User: What chemical problem does this site on the DUF4259 domain-containing protein pose for a nanobody?

Advisor: Its helices and loops are rich in aspartate and glutamate, mixed with arginines and nonpolar patches. Covering charged groups strips away their water, a cost the binder has to repay. All structures and binding outcomes here are computed, not measured.

User: Here is the pair, each numbered sequentially along its chain.

Target: MPETPPARPASRPDLRDGGAADSPTDTVGAMGAEGTTPGPEALLHSGLTTLGEVACRYQADEICPEDLPVIAAEALAAGLDSPTLCELAGWPRHADARDIRDAFEQALAESGIELPDPSLARRHALRRLAARLIDGETAPADLVTDDWWETEVETAAERSFVALIPQCECCIEYTLGLDQQTWTAQLRIAALALTSSPPIGPGC

Starting nanobody: EVQLVESGGGLVQAGGSLGLSCSASGLSFSGRIMGWYRQAPGKQREFVARINWRESTNYADTVKGRFTISRDNAKNTVYLQMNSLKPEDTAVYYCSSKRLGGPAYWGQGTLVTVSS

A model of the two together, with the target as the first chain:
């Protein structure tokens, strides 16, 4: 057995992490999976507020483009009225990501929603990532091969967390000399420090 | 079933160039993060290059300025153009593909040998 892709010995995806469906990782697209009772204010603002939250996550590269047609359909069902949302909602999931992106951004403009600054969106996303690690919704191993380690950050808590995100899965044990248990513990401590730190300013 | 097939590896002299490609099937290619990694004999696998669905790219410091990753969504193919090759670039090169926040899939690798 070659050791070349050793990072993923036959561990099955956790069903909670979206094994059969991608529900648990998308805020908007996940509503089909587990029952949650939306609060009264969530219903009152769901269309516009939800699309605004999607715009922040989109700008942070937290949303797979293939999920945007479904998100567009959900926004229409929530009462938004955009010609481009109507168009996008009918697109296949495997449409070209550049076309999907262009349509989504046009739909945001039609709905009066501004895309946030990308660096600010990424800092907010970093906090969401830390919260998911604390809650067990994201495993530490799933951080590998994302570009979180290159996130431009502004605070000590952000820097401490990003510094623990590896470039590749096997580098923790072989290059850094850290065992997995120590690395996971340090990552959790840094995540707690980040989520407990003062909130990021407005813009998302 | 997800399949990633690398091609283009071979023997090349130092200072030369070589282009790798990775064909993907069984996945929705245009929205995925595509990457190249390499593993030299006796060493750990290391990151080489990554390109996301916005065509934003990242490179390892050791290859910046010499290697270029690109993608062709119509062909479900990611490329690695390697210029100014050095003997230190000798490795098995692996293609990777993942959805944001999901597990990575790996190809079987293609061997690049750079002779001095």
């Amino acid at each position: 057995m070659p050791e070349t892709p050793p990072a993923r010995p036959a561990s099955r995806p956790d069903l909670r992490d979206g094994g059969a469906a991608d529900s648990p990782t998308d805020t908007v697209g996940a509503m089909g999976a587990e029952g949650t009772t939306p609060g009264p204010e969530a219903l009152l603002h769901s269309g516009l507020t939800t699309l605004g939250e999607v715009a922040c996550r989109y700008q942070a590269d937290e949303i797979c483009p293939e999920d945007l047609p479904v998100i567009a359909a959900e926004a229409l069902a929530a009462g938004l009225d955009s010609p481009t949302l109507c168009e996008l909602a009918g697109w296949p999931r495997h449409a070209d990501a550049r076309d999907i992106r262009d349509a989504f951004e046009q739909a945001l403009a039609e709905s009066g929603i501004e895309l946030p600054d990308p660096s600010l969106a990424r800092r907010h996303a970093l906090r969401r990532l830390a919260a998911r690690l604390i809650d067990g919704e994201t495993a530490p191993a799933d951080l590998v091969t994302d570009d979180w380690w290159e996130t431009e950050v502004e605070t000590a808590a952000e820097r401490s967390f990003v510094a623990l995100i590896p470039q590749c899965e096997c580098c923790i044990e072989y290059t850094l000399g850290l065992d997995q248990q120590t690395w996971t513990a340090q990552l959790r401590i840094a995540a707690l420090a980040l989520t407990s730190s003062p909130p990021i300013g407005p813009g998302c | 079933e997800v399949q990633l097939v690398e091609s283009g590896g071979g023997l090349v002299q130092a200072g030369g160039s070589l282009g790798l490609s990775c064909s993907a099937s069984g996945l929705s290619f245009s929205g995925r993060i595509m990457g190249w990694y390499r593993q030299a004999p006796g060493k750990q696998r290391e990151f080489v290059a990554r390109i996301n669905w916005r065509e934003s790219t990242n490179y390892a410091d050791t290859v910046k300025g010499r290697f270029t990753i690109s993608r062709d969504n119509a062909k479900n193919t990611v490329y690695l153009q390697m210029n100014s090759l050095k003997p230190e670039d000798t490795a098995v090169y692996y293609c990777s593909s993942k959805r944001l926040g999901g597990p990575a899939y790996w190809g079987q690798g293609t061997l690049v040998t750079v002779s001095s």

What happens on changing the binder's proline 103 to leucine and alanine 104 to glycine?

Advisor: Predicted affinity falls sharply, with no reliable pose. Both CDR3 residues only grazed the target, near its Arg8, so contacts explain little. The loop may lose useful stiffness.

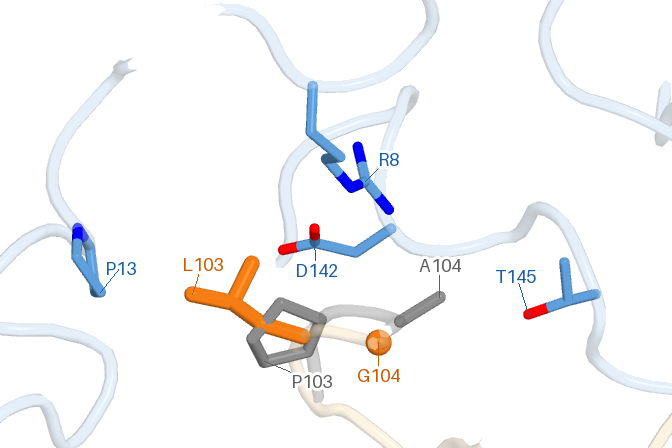
Proline 103 to leucine and alanine 104 to glycine near target Arg8 and Thr145, overlaid on the earlier pose, with old side chains gray, new ones orange and target residues blue. In every panel, a dashed line is a polar contact in that particular model; the discussion ignores those that don't recur across predictions.

User: And arginine 99 to serine with alanine 104 to serine?

Advisor: This variant is predicted to bind more weakly, and its placement is uncertain. Arg99 in CDR3 formed salt bridges with target Glu66 and Asp67, which short, neutral serine cannot replace. Ala104 contributed little contact.

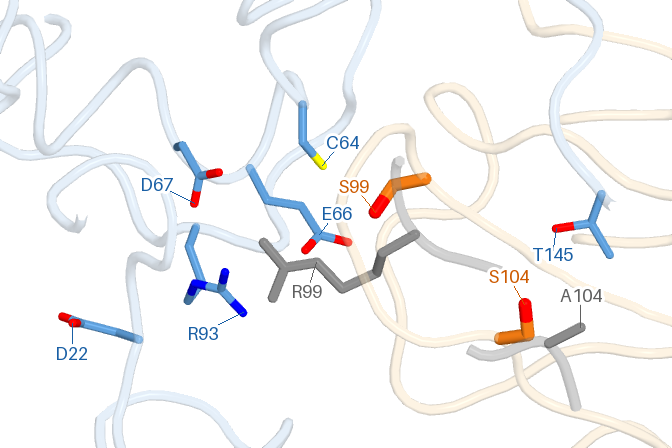
Arginine 99 and alanine 104 to serine, with target Glu66, Asp67 and Thr145.

User: In CDR1, what about serine 30 to arginine and glycine 31 to glutamine?

Advisor: The modelled interface deteriorates badly, leaving no trustworthy pose. Ser30 brushed target His94, Ala95 and Ala97, and Gly31 brushed Pro65. Two long side chains may crowd that approach.

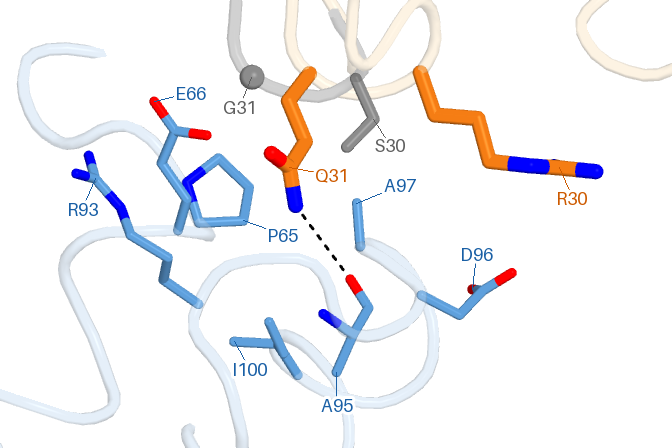
Serine 30 to arginine and glycine 31 to glutamine near target Pro65 and Ala97.

User: Asparagine 52 to leucine and glycine 101 to threonine?

Advisor: They underperform heavily in silico, without a dependable pose. Leucine cannot reproduce the hydrogen bond from CDR2's Asn52 to target Asp61. Threonine may also restrict CDR3, where Gly101 skimmed target Asp142 and Asp146.

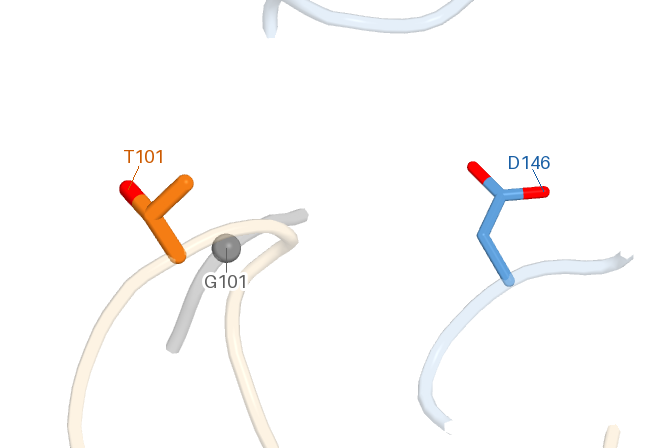
Glycine 101 to threonine beside target Asp146.

User: How do arginine 50 to proline and arginine 54 to serine fare?

Advisor: Predicted affinity drops steeply, and no convincing pose emerges. In CDR2, Arg50 lay against target Asp147, while Arg54 made a salt bridge with Asp61 and hydrogen bonds to Gln59 and the Tyr58 backbone. Removing two positive charges probably hurts, and proline may distort the strand.

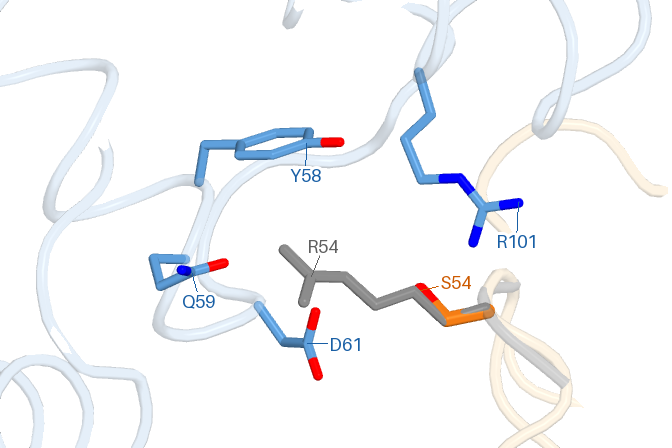
Arginine 54 to serine near target Tyr58, Gln59 and Asp61, overlaid on the earlier pose.

User: What about serine 56 to arginine and glycine 102 to arginine?

Advisor: This variant is predicted to bind more tightly and becomes the current lead. Neither position had a steady contact, and Arg56 in CDR2 still has none, but Arg102 in CDR3 makes a backbone-to-backbone hydrogen bond with target Asp142. The pose shifts, bringing binder Leu100 onto target Trp148 while Arg99 loses its bridge to target Asp67. Extra positive charge plausibly suits the acidic surface.

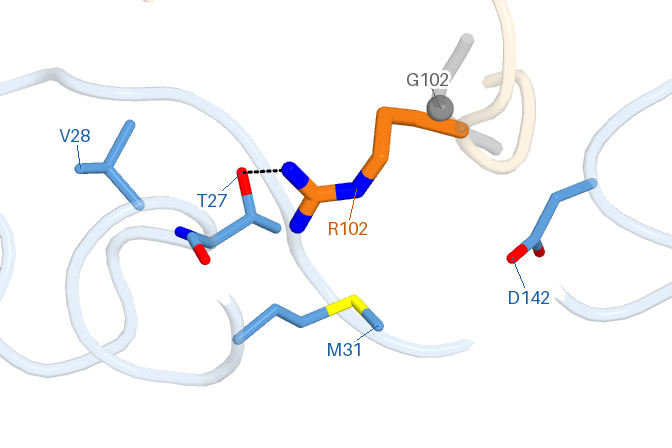
Glycine 102 to arginine near target Asp142, with the old binder overlaid on the new pose.

User: On that lead, arginine 32 to lysine and asparagine 52 to glycine?

Advisor: The modelled interface deteriorates severely, with no reliable placement. Arg32 in CDR1 had no lasting contact, and lysine keeps its charge. Suspicion falls on again losing Asn52's hydrogen bond to target Asp61.

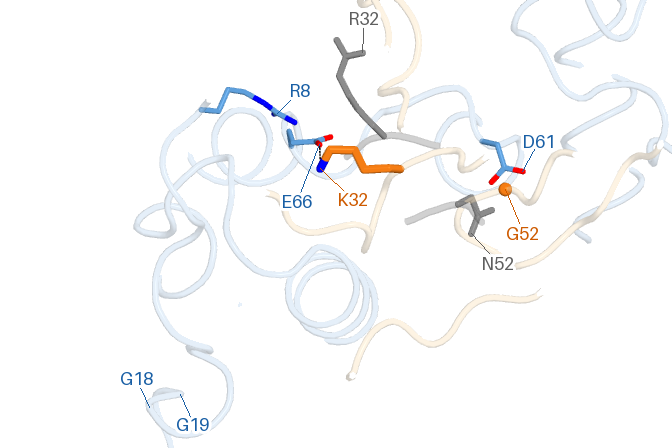
Arginine 32 to lysine and asparagine 52 to glycine, with target Asp61 and Glu66.

User: Arginine 50 to serine and lysine 98 to asparagine?

Advisor: Binding is predicted to be far weaker, and the pose is unresolved. Arg50 hydrogen-bonded to the target's Thr145 backbone and rested on Asp147 and Trp149. Lys98 in CDR3 formed a salt bridge with target Asp146. Both replacements lack the reach and charge this patch seems to need.

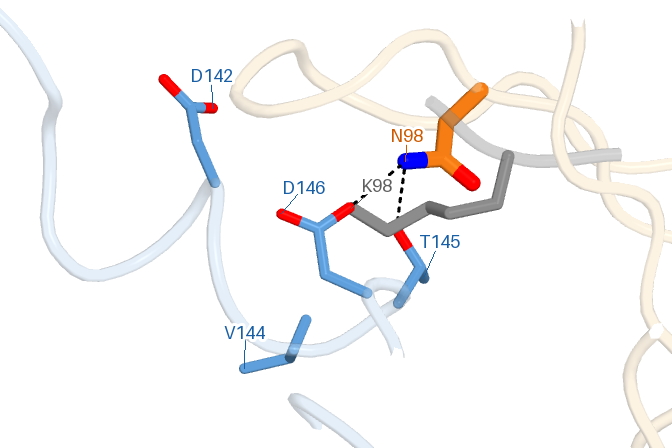
Lysine 98 to asparagine near target Thr145 and Asp146.

User: What comes of glycine 31 to proline with arginine 99 to methionine?

Advisor: Predicted affinity falls. Pro31 settles against target Pro65, but Met99 gives up arginine's contact with Cys64 and only grazes Asp146. The binder shifts, and its Asn58 loses a hydrogen bond to target Glu150. Methionine's length may be a poor substitute for charge.

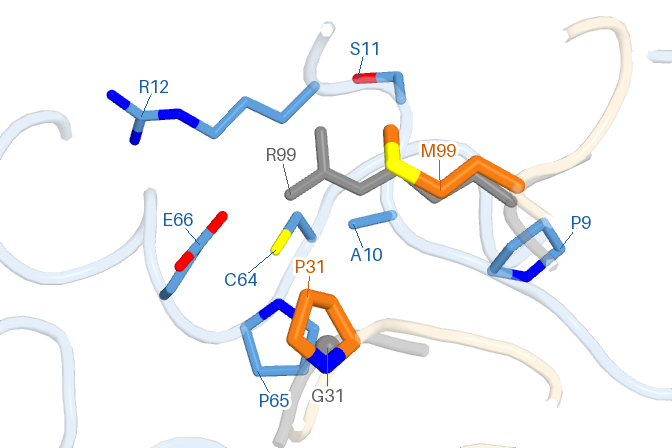
Glycine 31 to proline and arginine 99 to methionine near target Cys64 and Pro65.

User: Lysine 98 to tyrosine and glycine 101 to histidine?

Advisor: The variant underperforms greatly in silico and docks differently. Tyr98 just brushes target Thr145, losing lysine's bridge to Asp146 and hydrogen bond to the Asp142 backbone. Position 101's backbone hydrogen bond moves from target Asp146 to Thr145. Bulky rings probably fit this acidic loop poorly.

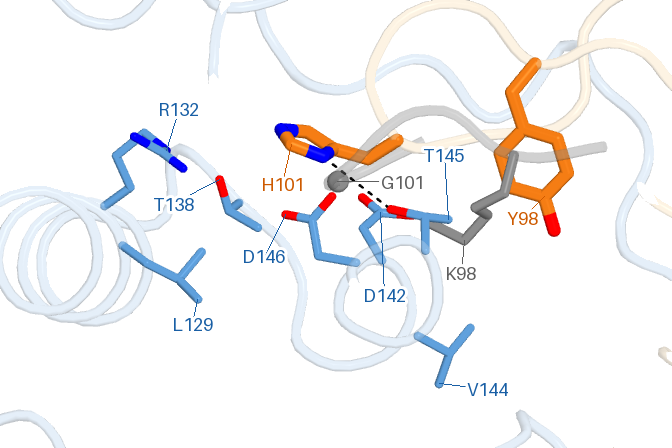
Lysine 98 to tyrosine and glycine 101 to histidine near target Asp142, Thr145 and Asp146.

User: And leucine 27 to aspartate with alanine 104 to leucine?

Advisor: The modelled interface deteriorates. CDR1 position 27 makes no steady contact either way. Leu104 gains packing on target Thr145, but the pose shifts and binder Trp53 leaves target Tyr58 and Arg101, which may outweigh that gain.

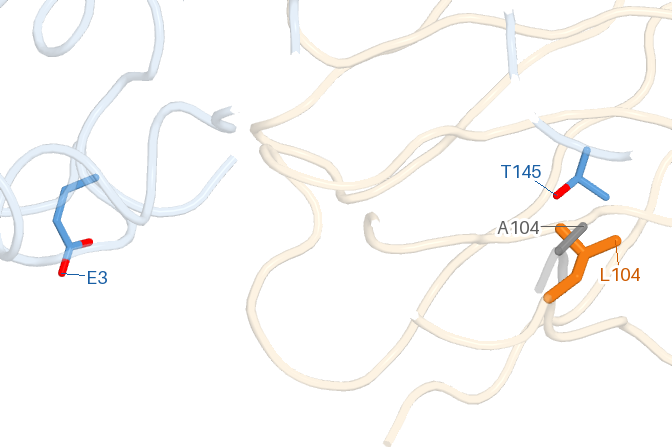
Alanine 104 to leucine beside target Glu3 and Thr145.

User: Glutamate 55 to glycine and leucine 100 to arginine?

Advisor: Predicted affinity is essentially unchanged, so the current lead stays. CDR2 loses Glu55's salt bridge to target Arg98, and in a different pose, CDR3 position 100 trades target Asp146 and Trp148 for Glu62. Gains and losses may cancel.

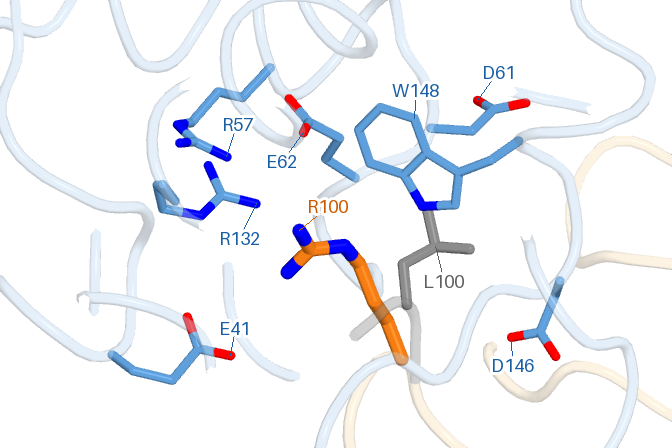
Leucine 100 to arginine, with target Glu62, Asp146 and Trp148.

User: How about arginine 54 to alanine and tyrosine 105 to aspartate?

Advisor: Weaker binding is predicted. Ala54 loses the bridge to target Asp61 and the hydrogen bonds to Tyr58 and Gln59, and the pose shifts. CDR3 position 105 has no steady contact before or after, though added negative charge may be unwelcome.

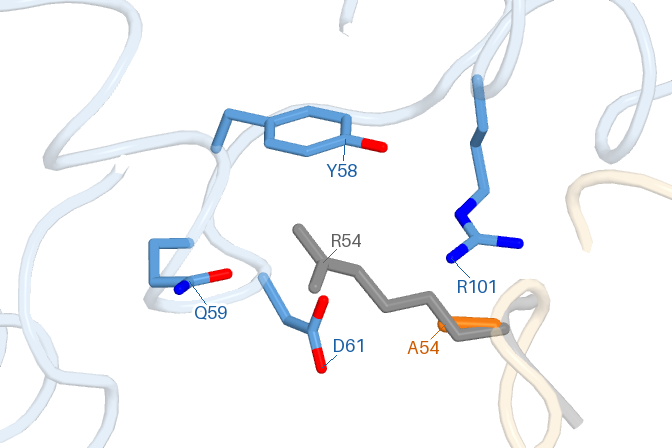
Arginine 54 to alanine near target Tyr58, Gln59 and Asp61.

User: Glycine 31 to serine and leucine 100 to proline?

Advisor: The modelled interface improves greatly, making this the current lead. Where glycine barely made contact, Ser31 nestles against target Pro65 and Glu66 and hydrogen-bonds to the Glu66 backbone. Pro100 rests on target Glu62 and Cys64 instead of Asp146 and Trp148. As the pose shifts, binder Ser28 and Ser30 gain hydrogen bonds to the target backbone at Arg93 and Ala97. Small serine may allow a close fit while proline stiffens CDR3, but their contributions cannot be separated.

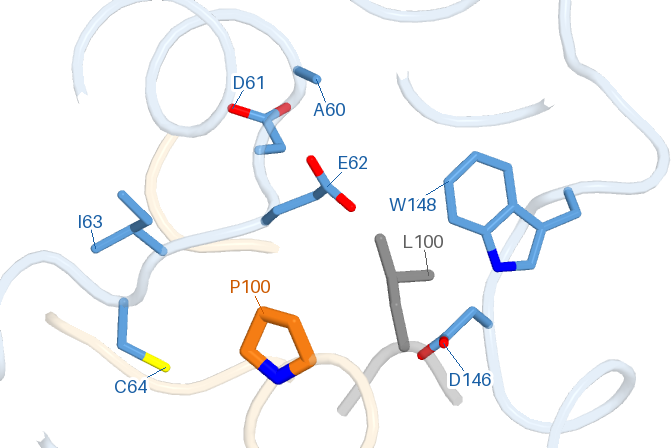
Leucine 100 to proline, with target Glu62, Cys64, Asp146 and Trp148.

User: From there, serine 28 to arginine and asparagine 58 to serine?

Advisor: This pair underperforms in silico. Arg28 in CDR1 loses serine's hydrogen bond to target Glu66 and puts positive charge beside Arg93, where repulsion is likely. Ser58 in CDR2 hydrogen-bonds to target Asp147 and Glu150 but loses asparagine's packing on Trp149.

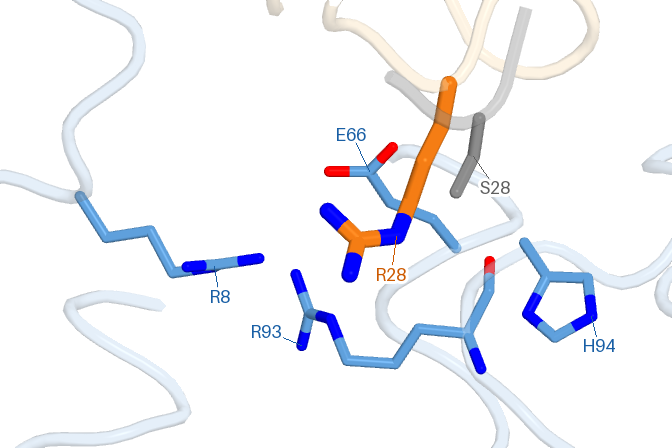
Serine 28 to arginine near target Glu66, Arg93 and His94.

User: Arginine 32 to proline and arginine 102 to glutamine?

Advisor: Predicted affinity falls a long way. Pro32 touches target Cys64 but forfeits the salt bridge Arg32 makes with Glu66 in the current lead. Gln102 gains a backbone hydrogen bond to target Asp142, where Arg102 had no steady contact. Binder Ser28 and Ser30 lose their hydrogen bonds to the target backbone in the shifted pose, suggesting that proline disturbs CDR1.

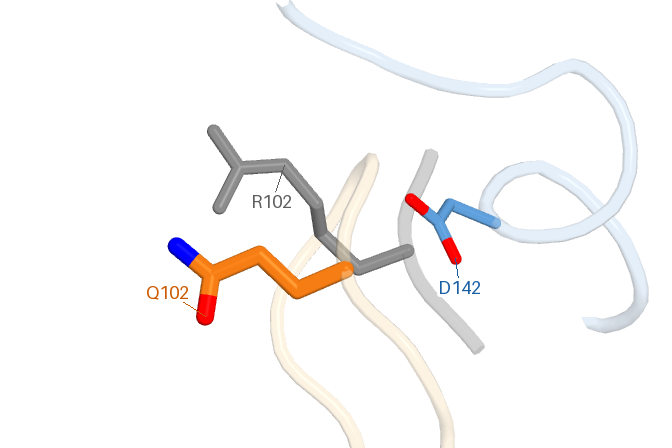
Arginine 102 to glutamine near target Asp142, with the old binder overlaid on the new pose.

User: What about glycine 101 to proline and arginine 102 to glutamate?

Advisor: The variant is predicted to bind much more weakly. Gly101 only skimmed target Asp146 and neither new residue holds a contact, so the cause looks indirect. Backbone restriction or charge reversal may drive the shift that breaks binder Arg32's bridge to target Glu66.

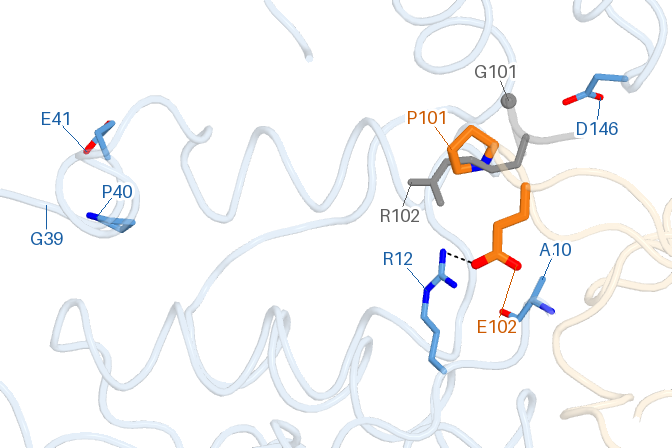
Glycine 101 to proline and arginine 102 to glutamate, with target Glu41 and Asp146.

User: Which design is best overall?

Advisor: The one carrying Ser31, Arg56, Pro100 and Arg102, which far outperforms the start in silico and has a confidently modelled interface.

Its sequence is: EVQLVESGGGLVQAGGSLGLSCSASGLSFSSRIMGWYRQAPGKQREFVARINWRERTNYADTVKGRFTISRDNAKNTVYLQMNSLKPEDTAVYYCSSKRPGRPAYWGQGTLVTVSS

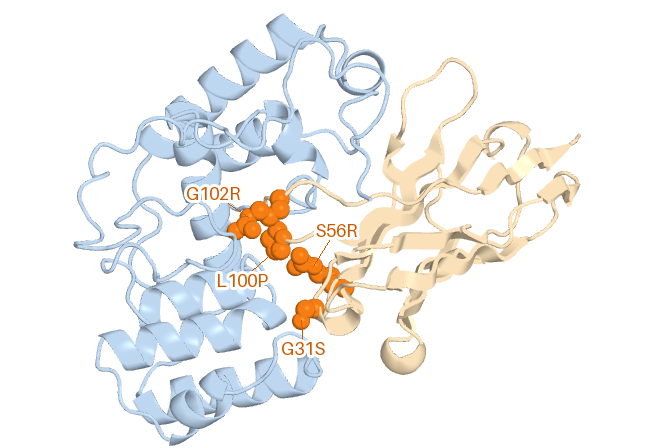
The final complex, with the target pale blue, the binder pale orange and changed side chains as orange spheres.

User: So what does this target want from a binder?

Advisor: The predictions favor positive side chains that reach its carboxylates. In the best design, binder Arg32 pairs with target Glu66, Arg99 with Glu66 and Asp67, Arg54 with Asp61, Arg56 with Asp61 and Asp147, and Lys98 with Asp146, while Arg50 hydrogen-bonds to the neighboring target backbone.

They also favor small serines at binder positions 28, 30 and 31, hydrogen-bonding asparagines at 52 and 58, and nonpolar packing from Trp53 and Pro100 around target Cys64.

Because changes come in pairs, individual roles remain inferences. Still, the predictions argue against removing those positive charges, adding acidic residues to CDR3, replacing binder Gly101, or crowding CDR1 with long side chains, especially positive ones beside target Arg93.